# Substitutions in a nanobody against a ChrR-like cupin

The target was a ChrR-like cupin domain-containing protein from Pseudomonadota.

Target sequence: MMLARQEERAWTDSGITGVQICPTWNGNDGDGGYLARFQAGARFPTHSHHGWEQIFVIAGAIRFNDVEMRAGDVLQVQGSDAHEACALEETLLFVAHHGGIEMLE

Starting nanobody, numbered sequentially rather than by an antibody scheme: QVQLQESGGGLVQAGGSLRLSCAASGYTSSIVQMAWYRQAPGKEREFVAAILFDRMILYADSVKGRFTISRDNAKNTVYLQMNSLKPEDTAVYYCAAVSLRAGRPLQYWGQGTQVTVSS

Predicted structure:
């Protein structure tokens, strides 16, 4: 059991302007979870997935390809599905994942 | 509780290559992220590359296609292969790690290794 308290978060650079990441747990073989915070207008470039990821919008609003998500929404991404993401306002996500991603630029 | 030691820096001509290493010791099993940063004289430290959860690899735009981050089988050493080096890559390169101890993220830094690219 691993508890990640809100007040103990450590935000690190993602290499993507306006996007920071805070790991919350890890497992084997690329399993894990992290928080991501986006400044308004920040864009995560198009990437594909070797496994899956599940994205929960905690606060804000963000668009994945043509799909707008807001607080409370959940998106499941499978295998070779590729997407980009663009924050419509300041946004906080939780991402659980298996495997990894491949940046397509 | 995590110690990071960089090595592999040096002087190289533009267009050349170097490979940096960062060896982690101490409580390394809790490390979830390893990254390279750099700081040129008179400039702020900037992100270069990271591996998260052994699988998620991210690069700064300025190094994409030229630099490759990787990790050994024991996952206690991370490498930065730097190809097609330019004078603007001249900096002190720092290794950083994030560990999770009982869900608490902690960040650690190495002492840095100098890379100088001459024209």
């Amino acid at each position: 059991m691993m508890l990640a308290r809100q007040e103990e978060r450590a935000w690190t650079d993602s290499g993507i302007t306006g996007v920071q990441i805070c790991p919350t747990w890890n497992g084997n073989d690329g399993d894990g979870g992290y928080l991501a915070r986006f400044q308004a207008g920040a864009r995560f470039p198009t990437h594909s997935h070797h496994g899956w990821e599940q994205i929960f919008v905690i606060a804000g609003a963000i668009r994945f390809n043509d799909v707008e998500m807001r607080a409370g929404d959940v998106l499941q991404v499978q295998g070779s599905d590729a997407h980009e993401a663009c924050a419509l306002e300041e946004t906080l996500l939780f991402v659980a994942h298996h495997g990894g991603i491949e940046m397509l630029e | 509780q995590v110690q990071l030691q960089e090595s592999g820096g040096g002087l190289v001509q533009a267009g050349g290559s170097l490979r940096l290493s960062c060896a982690a010791s101490g409580y390394t099993s809790s490390i979830v992220q390893m990254a390279w940063y750099r700081q040129a004289p008179g400039k702020e430290r900037e992100f270069v590359a990271a591996i998260l959860f052994d699988r998620m690899i991210l690069y700064a735009d300025s190094v994409k296609g030229r630099f490759t981050i990787s990790r050994d089988n024991a996952k206690n050493t991370v490498y930065l292969q730097m190809n097609s080096l330019k004078p603007e890559d001249t900096a002190v390169y720092y290794c950083a790690a994030v560990s999770l101890r009982a869900g608490r993220p902690l960040q650690y830094w190495g002492q840095g290794t100098q890379v100088t690219v001459s024209s």

All structures and binding outcomes here were predicted by a model, not measured in an experiment.

## CDR2 and the CDR3 loop

Step 1 combined Leu58Thr in the binder's CDR2 with Ala102Gly in CDR3. Leu58 had rested against target Ser14, and Ala102 had grazed target Leu3. Predicted binding rose sharply, and this variant became the parent sequence, the basis for further substitutions. Thr58 hydrogen-bonded to the backbone of target Ser14 and also met Gly15, while binder Gln33 gained a bond to the backbone of target Asp13. A small hydroxyl side chain plausibly suited this loop, although the step did not separate the substitutions.

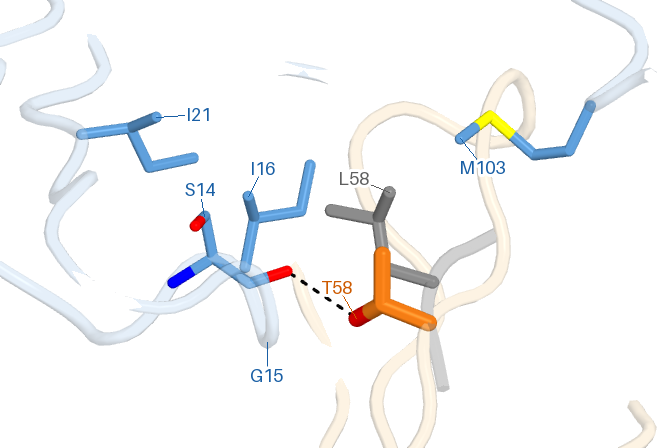
Leu58Thr beside target Ser14, Gly15 and Ile16, with the old side chain gray, the new one orange and target residues blue. Here and below, any dashes link polar atoms that lie close in one sampled model; the description keeps to bonds found in a majority of the models.

Step 2 paired Phe53Tyr with Gly103Phe. Phe53 had nestled among target Pro23, Asn26, Gly32, Tyr34 and His97, while Gly103 had skimmed the target's N-terminus. The pair disfavored modelled binding and was set aside. Phe103 lay against target Met2, Leu3 and Ala4, but Tyr53 only brushed target Asn26. The site may have lacked room for the added hydroxyl, though either substitution could have been responsible.

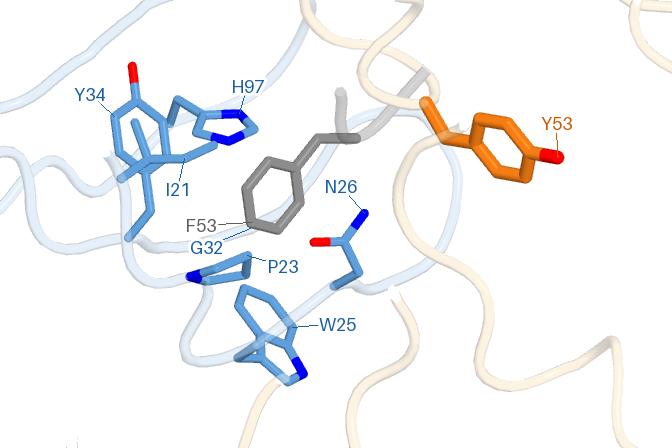
Phe53Tyr with target Pro23, Asn26, Tyr34 and His97.

Step 3 made Leu52Ile, at a CDR2 residue touching target Ile21. Binding was expected to be stronger than that of the parent sequence, and the substitution was kept. Ile52 retained that contact and added target Ser14, suggesting that branching nearer the backbone fitted the space better.

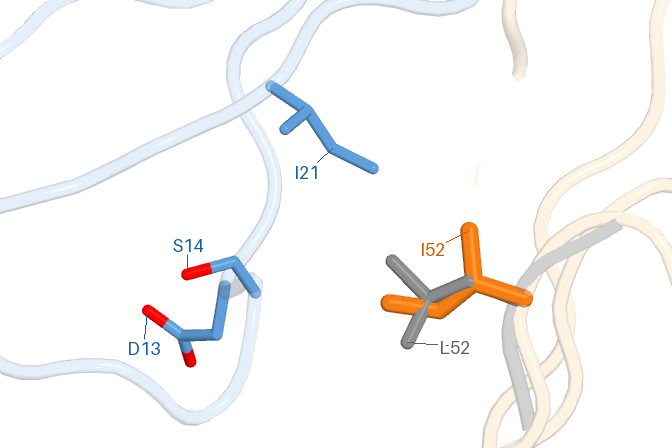
Leu52Ile with target Asp13, Ser14 and Ile21.

Step 4 introduced Thr58Phe, where the threonine bonded to target Ser14 and by now lay along Gly15 and Ile16. This greatly impaired predicted binding, so Thr58 stayed. The ring reached target Phe44 but could not hydrogen-bond to the loop, and binder Ile52 lost target Ile21. Extra hydrophobic surface apparently did not replace a compact polar fit.

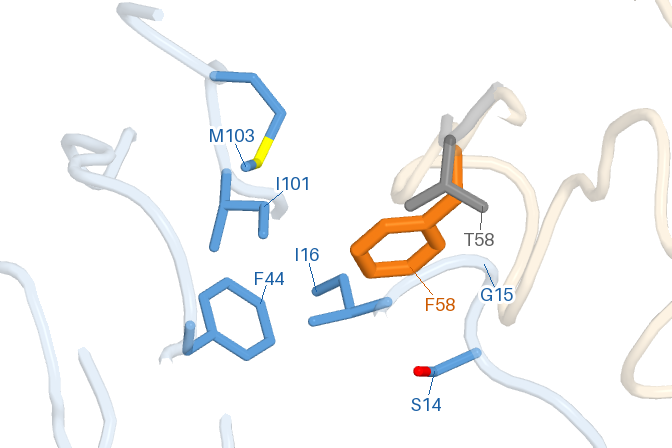
Thr58Phe with target Ser14, Ile16 and Phe44.

Step 5 tested Arg55Val. Arg55 had formed a salt bridge with target Glu53, touched target His97 and Gly100, and bonded to the target backbone at Gly99 and Ile101. In the model, the binder held the target about as firmly, and the parent sequence was retained. Val55 simply leaned on target Gly99 and Gly100. The arginine's polar bonds may have barely repaid the cost of desolvating and ordering a long side chain.

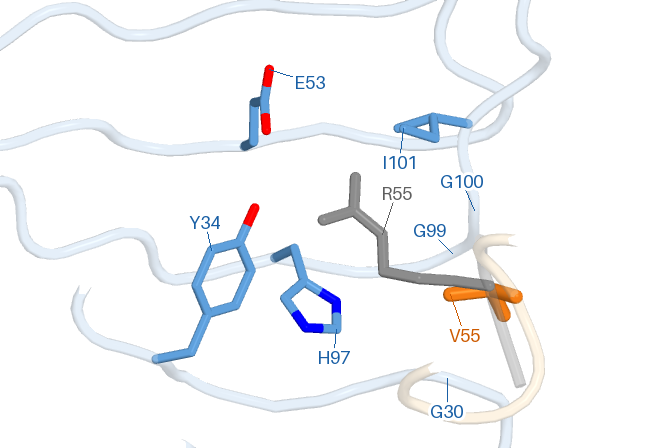
Arg55Val with target Glu53, Gly99 and Gly100.

Step 6 joined Ile52Thr to Met56Trp. Ile52 had contacted target Ser14 and Ile21, and Met56 target Phe44 and Ile101. Computed binding dropped steeply, and neither was kept. Thr52 scarcely reached target Ile21, Trp56 lay against target Tyr34, Ile101 and Met103, and binder Gln33 lost its bond to target Thr12. Reduced hydrophobic packing, the bulky indole or both could have been the cause.

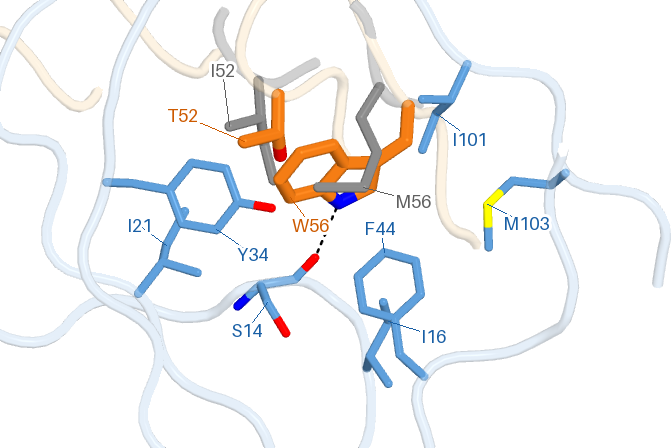
Ile52Thr and Met56Trp with target Ile21, Tyr34, Phe44 and Ile101.

## CDR1 at target Thr12 and Asp13

Step 7 made Gln33Asn, shortening a side chain that hydrogen-bonded to target Thr12 and the Asp13 backbone. The substitution was roughly neutral for predicted binding and was not adopted. Asn33 lost both bonds and only grazed target Ile21 and Pro23, while binder Val98 gained contact with target Pro23. Either the bonds were worth little or the new packing offset them.

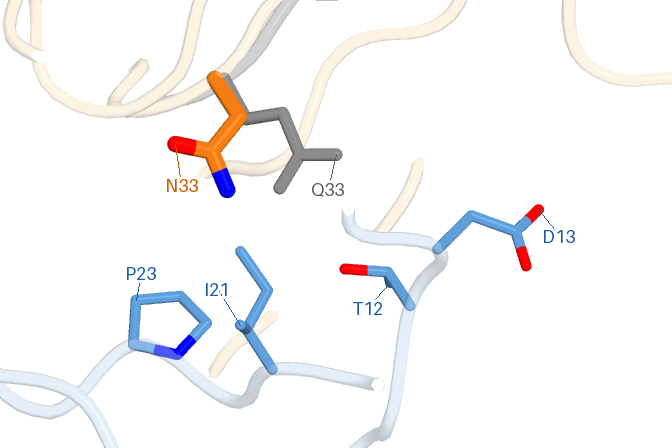
Gln33Asn with target Thr12, Asp13, Ile21 and Pro23.

Step 8 tried Gln33His at the same hydrogen-bonding residue. Expected binding was on par with the parent sequence, which again stood. His33 settled against target Ile21 and Pro23 instead, further suggesting that the glutamine's bonds were replaceable.

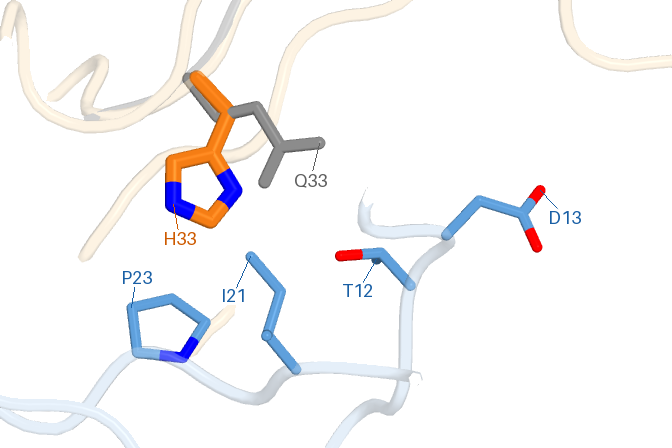
Gln33His with target Thr12, Asp13, Ile21 and Pro23.

## CDR2 and its neighboring loops

Step 9 combined Phe53Pro and Thr58Tyr, replacing the ring beside target Pro23 and Tyr34 and the residue bonded to target Ser14. The pair was predicted to impair binding severely and was discarded. Pro53 found no lasting contact, and Tyr58 touched target Gly15 and Met103 without the backbone bond. Losing aromatic packing and a polar anchor together was the likely cause, though their shares were unknown.

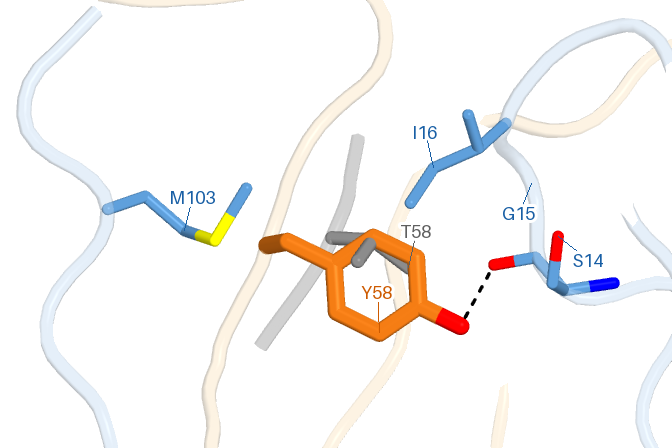
Thr58Tyr with target Ser14, Gly15 and Met103.

Step 10 coupled Thr58Phe with Pro105Thr in CDR3. Thr58 had gripped the target's Ser14 loop, and Pro105 had rested on target Ala10. The modelled binder held the target far less firmly, leaving the parent sequence unchanged. Phe58 again traded the hydrogen bond for contact with target Phe44, while Thr105 made only glancing contacts. Since Thr58Phe alone had caused a large loss, the effect of Pro105Thr remained unclear.

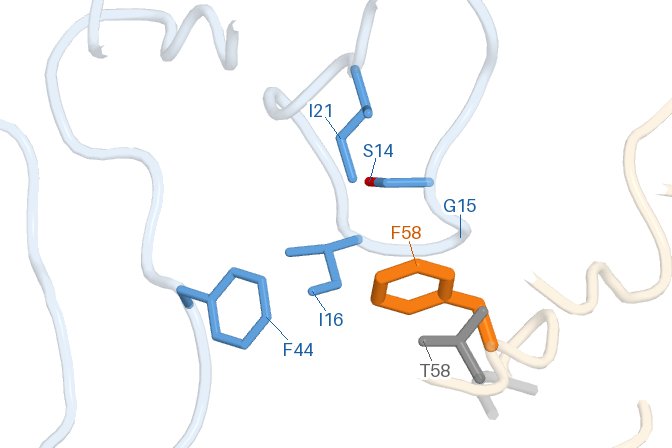
Thr58Phe with target Ser14, Gly15, Ile16 and Phe44.

Step 11 introduced Gln33Tyr and Arg55Ser. Gln33 had bonded to target Thr12 and Asp13, and Arg55 had paired with target Glu53. Predicted binding rose, and both entered the parent sequence. Tyr33 pressed against target Thr12 and preserved the bond to the Asp13 backbone. Ser55 touched only target Gly100, and binder Leu100 gained target Met2. A ring offering both packing and hydrogen bonding may have helped, but so might removal of the flexible arginine.

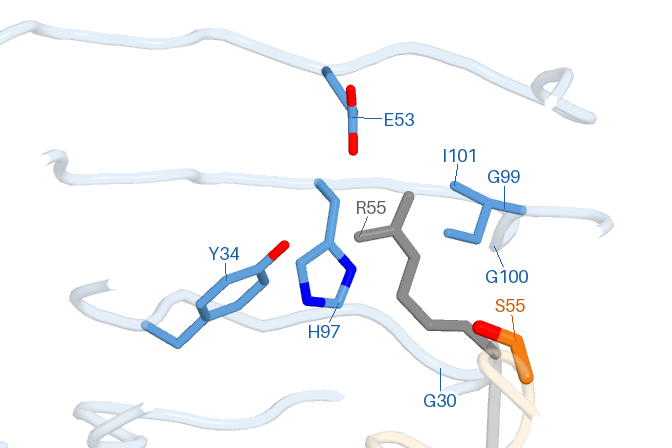
Arg55Ser with target Glu53, His97 and Gly100.

Step 12 made Thr58Leu, restoring the starting residue where threonine bonded to target Ser14. This disfavored computed binding and was rejected. Leu58 touched target Ser14 and Met103 without a hydrogen bond, and binder Ile52, Ser55 and Met56 each lost a contact. This single substitution supported a role for threonine in the gain at step 1, probably through its hydroxyl and small size.

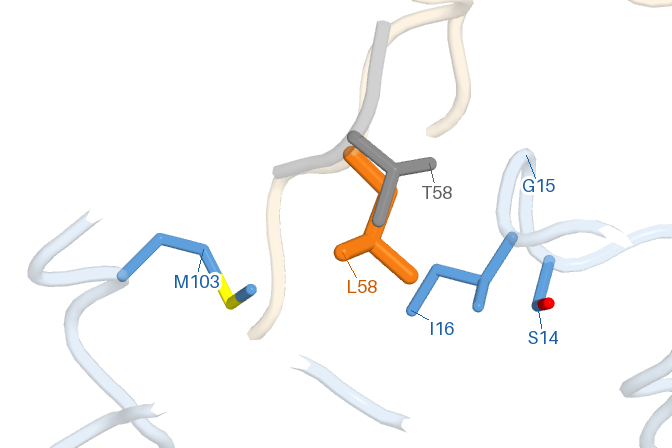
Thr58Leu with target Ser14, Gly15, Ile16 and Met103.

Step 13 paired Met56Val with Thr58His. Met56 had reached target Phe44 and Ile101, and Thr58 had lined target Ser14 to Ile16. Binding was expected to be much weaker, so the parent sequence remained. The model could not place this variant reliably, leaving no contacts to explain the loss.

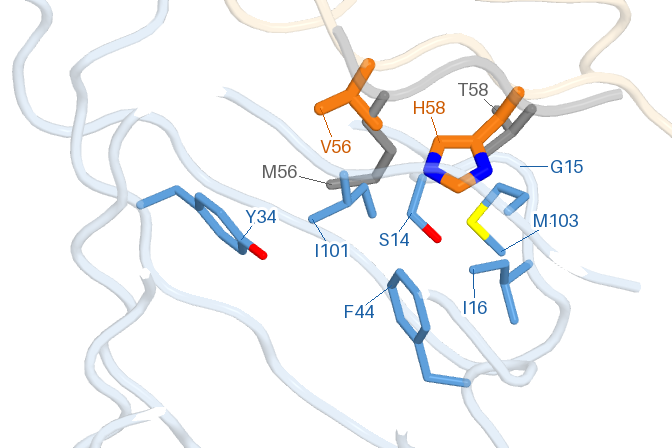
Met56Val and Thr58His with target Ser14, Ile16, Phe44 and Ile101.

Step 14 combined Ile52Pro and Phe53Asn, replacing hydrophobic residues that covered target Ile21, Pro23 and their surroundings. The pair was predicted to impair binding greatly and was dropped. Neither new residue kept a stable contact, and the binder adopted a different pose. Hydrophobic packing here probably helped to orient it, and proline may also have distorted CDR2.

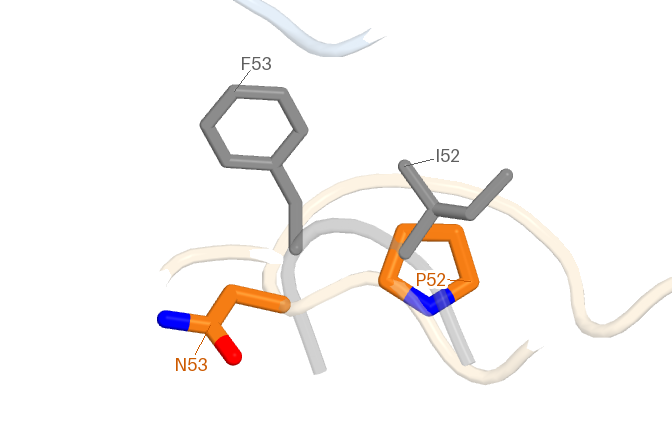
Ile52Pro and Phe53Asn, with the old binder laid onto the new pose and no target residue near enough to draw.

## CDR3 at the target's N-terminus

Step 15 tested Gly102Ser, where the glycine's backbone hydrogen-bonded to that of target Leu3. The binder was modelled to hold the target about as firmly, and Gly102 was retained. Ser102 only brushed target Met2 and Leu3, so the backbone bond seemed to contribute little.

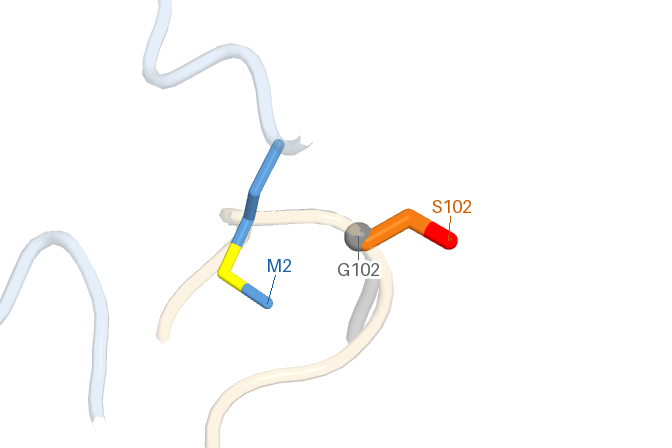
Gly102Ser beside target Met2.

## The aromatic residues of CDR1 and CDR2

Step 16 made Tyr33Pro and Phe53Asp. Tyr33 had engaged target Thr12 and Asp13, and Phe53 the site around target Pro23 and Tyr34. Predicted binding fell sharply, and the pair was rejected. No dependable pose emerged, so contacts could not explain the result, although removing both rings and offering a charge to a largely nonpolar site were plausible causes.

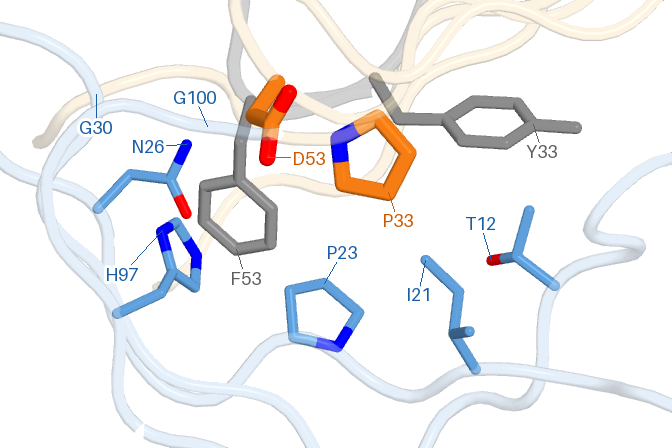
Tyr33Pro and Phe53Asp with target Thr12, Pro23, Asn26 and His97.

Step 17 introduced Tyr33Ser alone, removing the ring that lay on target Thr12 and bonded to Asp13. This disfavored modelled binding, and Tyr33 stayed. Ser33 made no persistent contact, presumably because it was too short to reach. Tyrosine therefore appeared useful, perhaps mainly for its packing, since asparagine and histidine had shed the glutamine's hydrogen bonds without penalty.

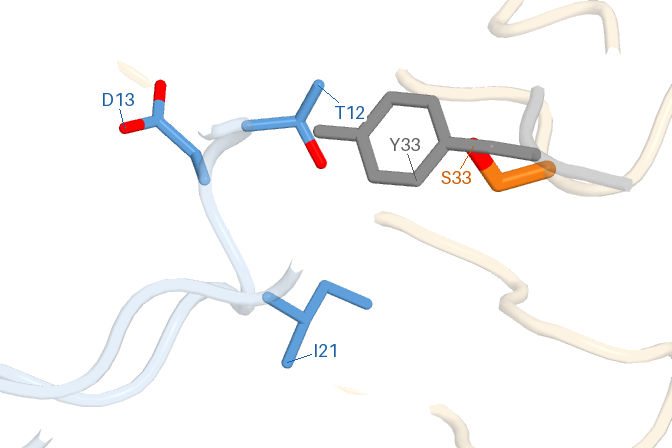
Tyr33Ser with target Thr12, Asp13 and Ile21.

## The whole interface

The highest-ranked variant, from step 11, carried Gln33Tyr, Leu52Ile, Arg55Ser, Leu58Thr and Ala102Gly. Its predicted binding was far better than that of the starting nanobody, and its interface was modelled with confidence.

Final sequence: QVQLQESGGGLVQAGGSLRLSCAASGYTSSIVYMAWYRQAPGKEREFVAAIIFDSMITYADSVKGRFTISRDNAKNTVYLQMNSLKPEDTAVYYCAAVSLRGGRPLQYWGQGTQVTVSS

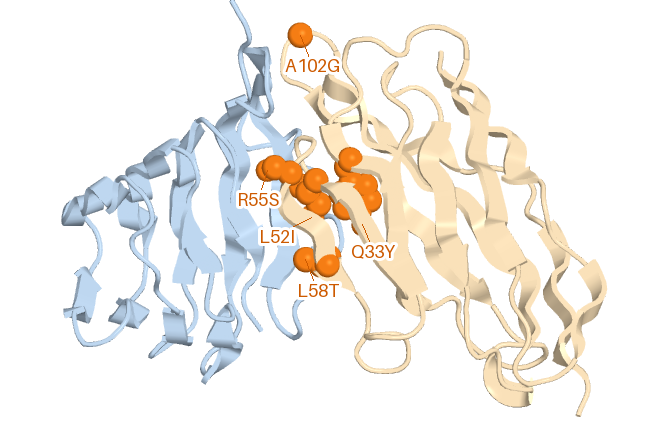
The final complex, with the target pale blue, the binder pale orange and side chains that differ from the start as orange spheres.

The predictions favored a binder that fitted closely along the target loop from Thr12 to Ile16. Binder position 58 did best with threonine, small and able to bond to the loop's backbone, position 52 with hydrophobic, beta-branched isoleucine, and position 33 with tyrosine. Binder Phe53 filled the site around target Pro23 and Tyr34, and flexible Met56 reached target Phe44 and Ile101. Every variant replacing either fared worse, though always with a second substitution present. The binder's framework Tyr37 and Phe47 and its CDR3 Leu100 also made contacts but were never varied.

Binder positions 55 and 102 were more tolerant, and the salt bridge to target Glu53 appeared dispensable. The predictions argued most directly against leucine or an aromatic ring at position 58 and serine at 33, and more tentatively against polar residues or proline at 52 and 53.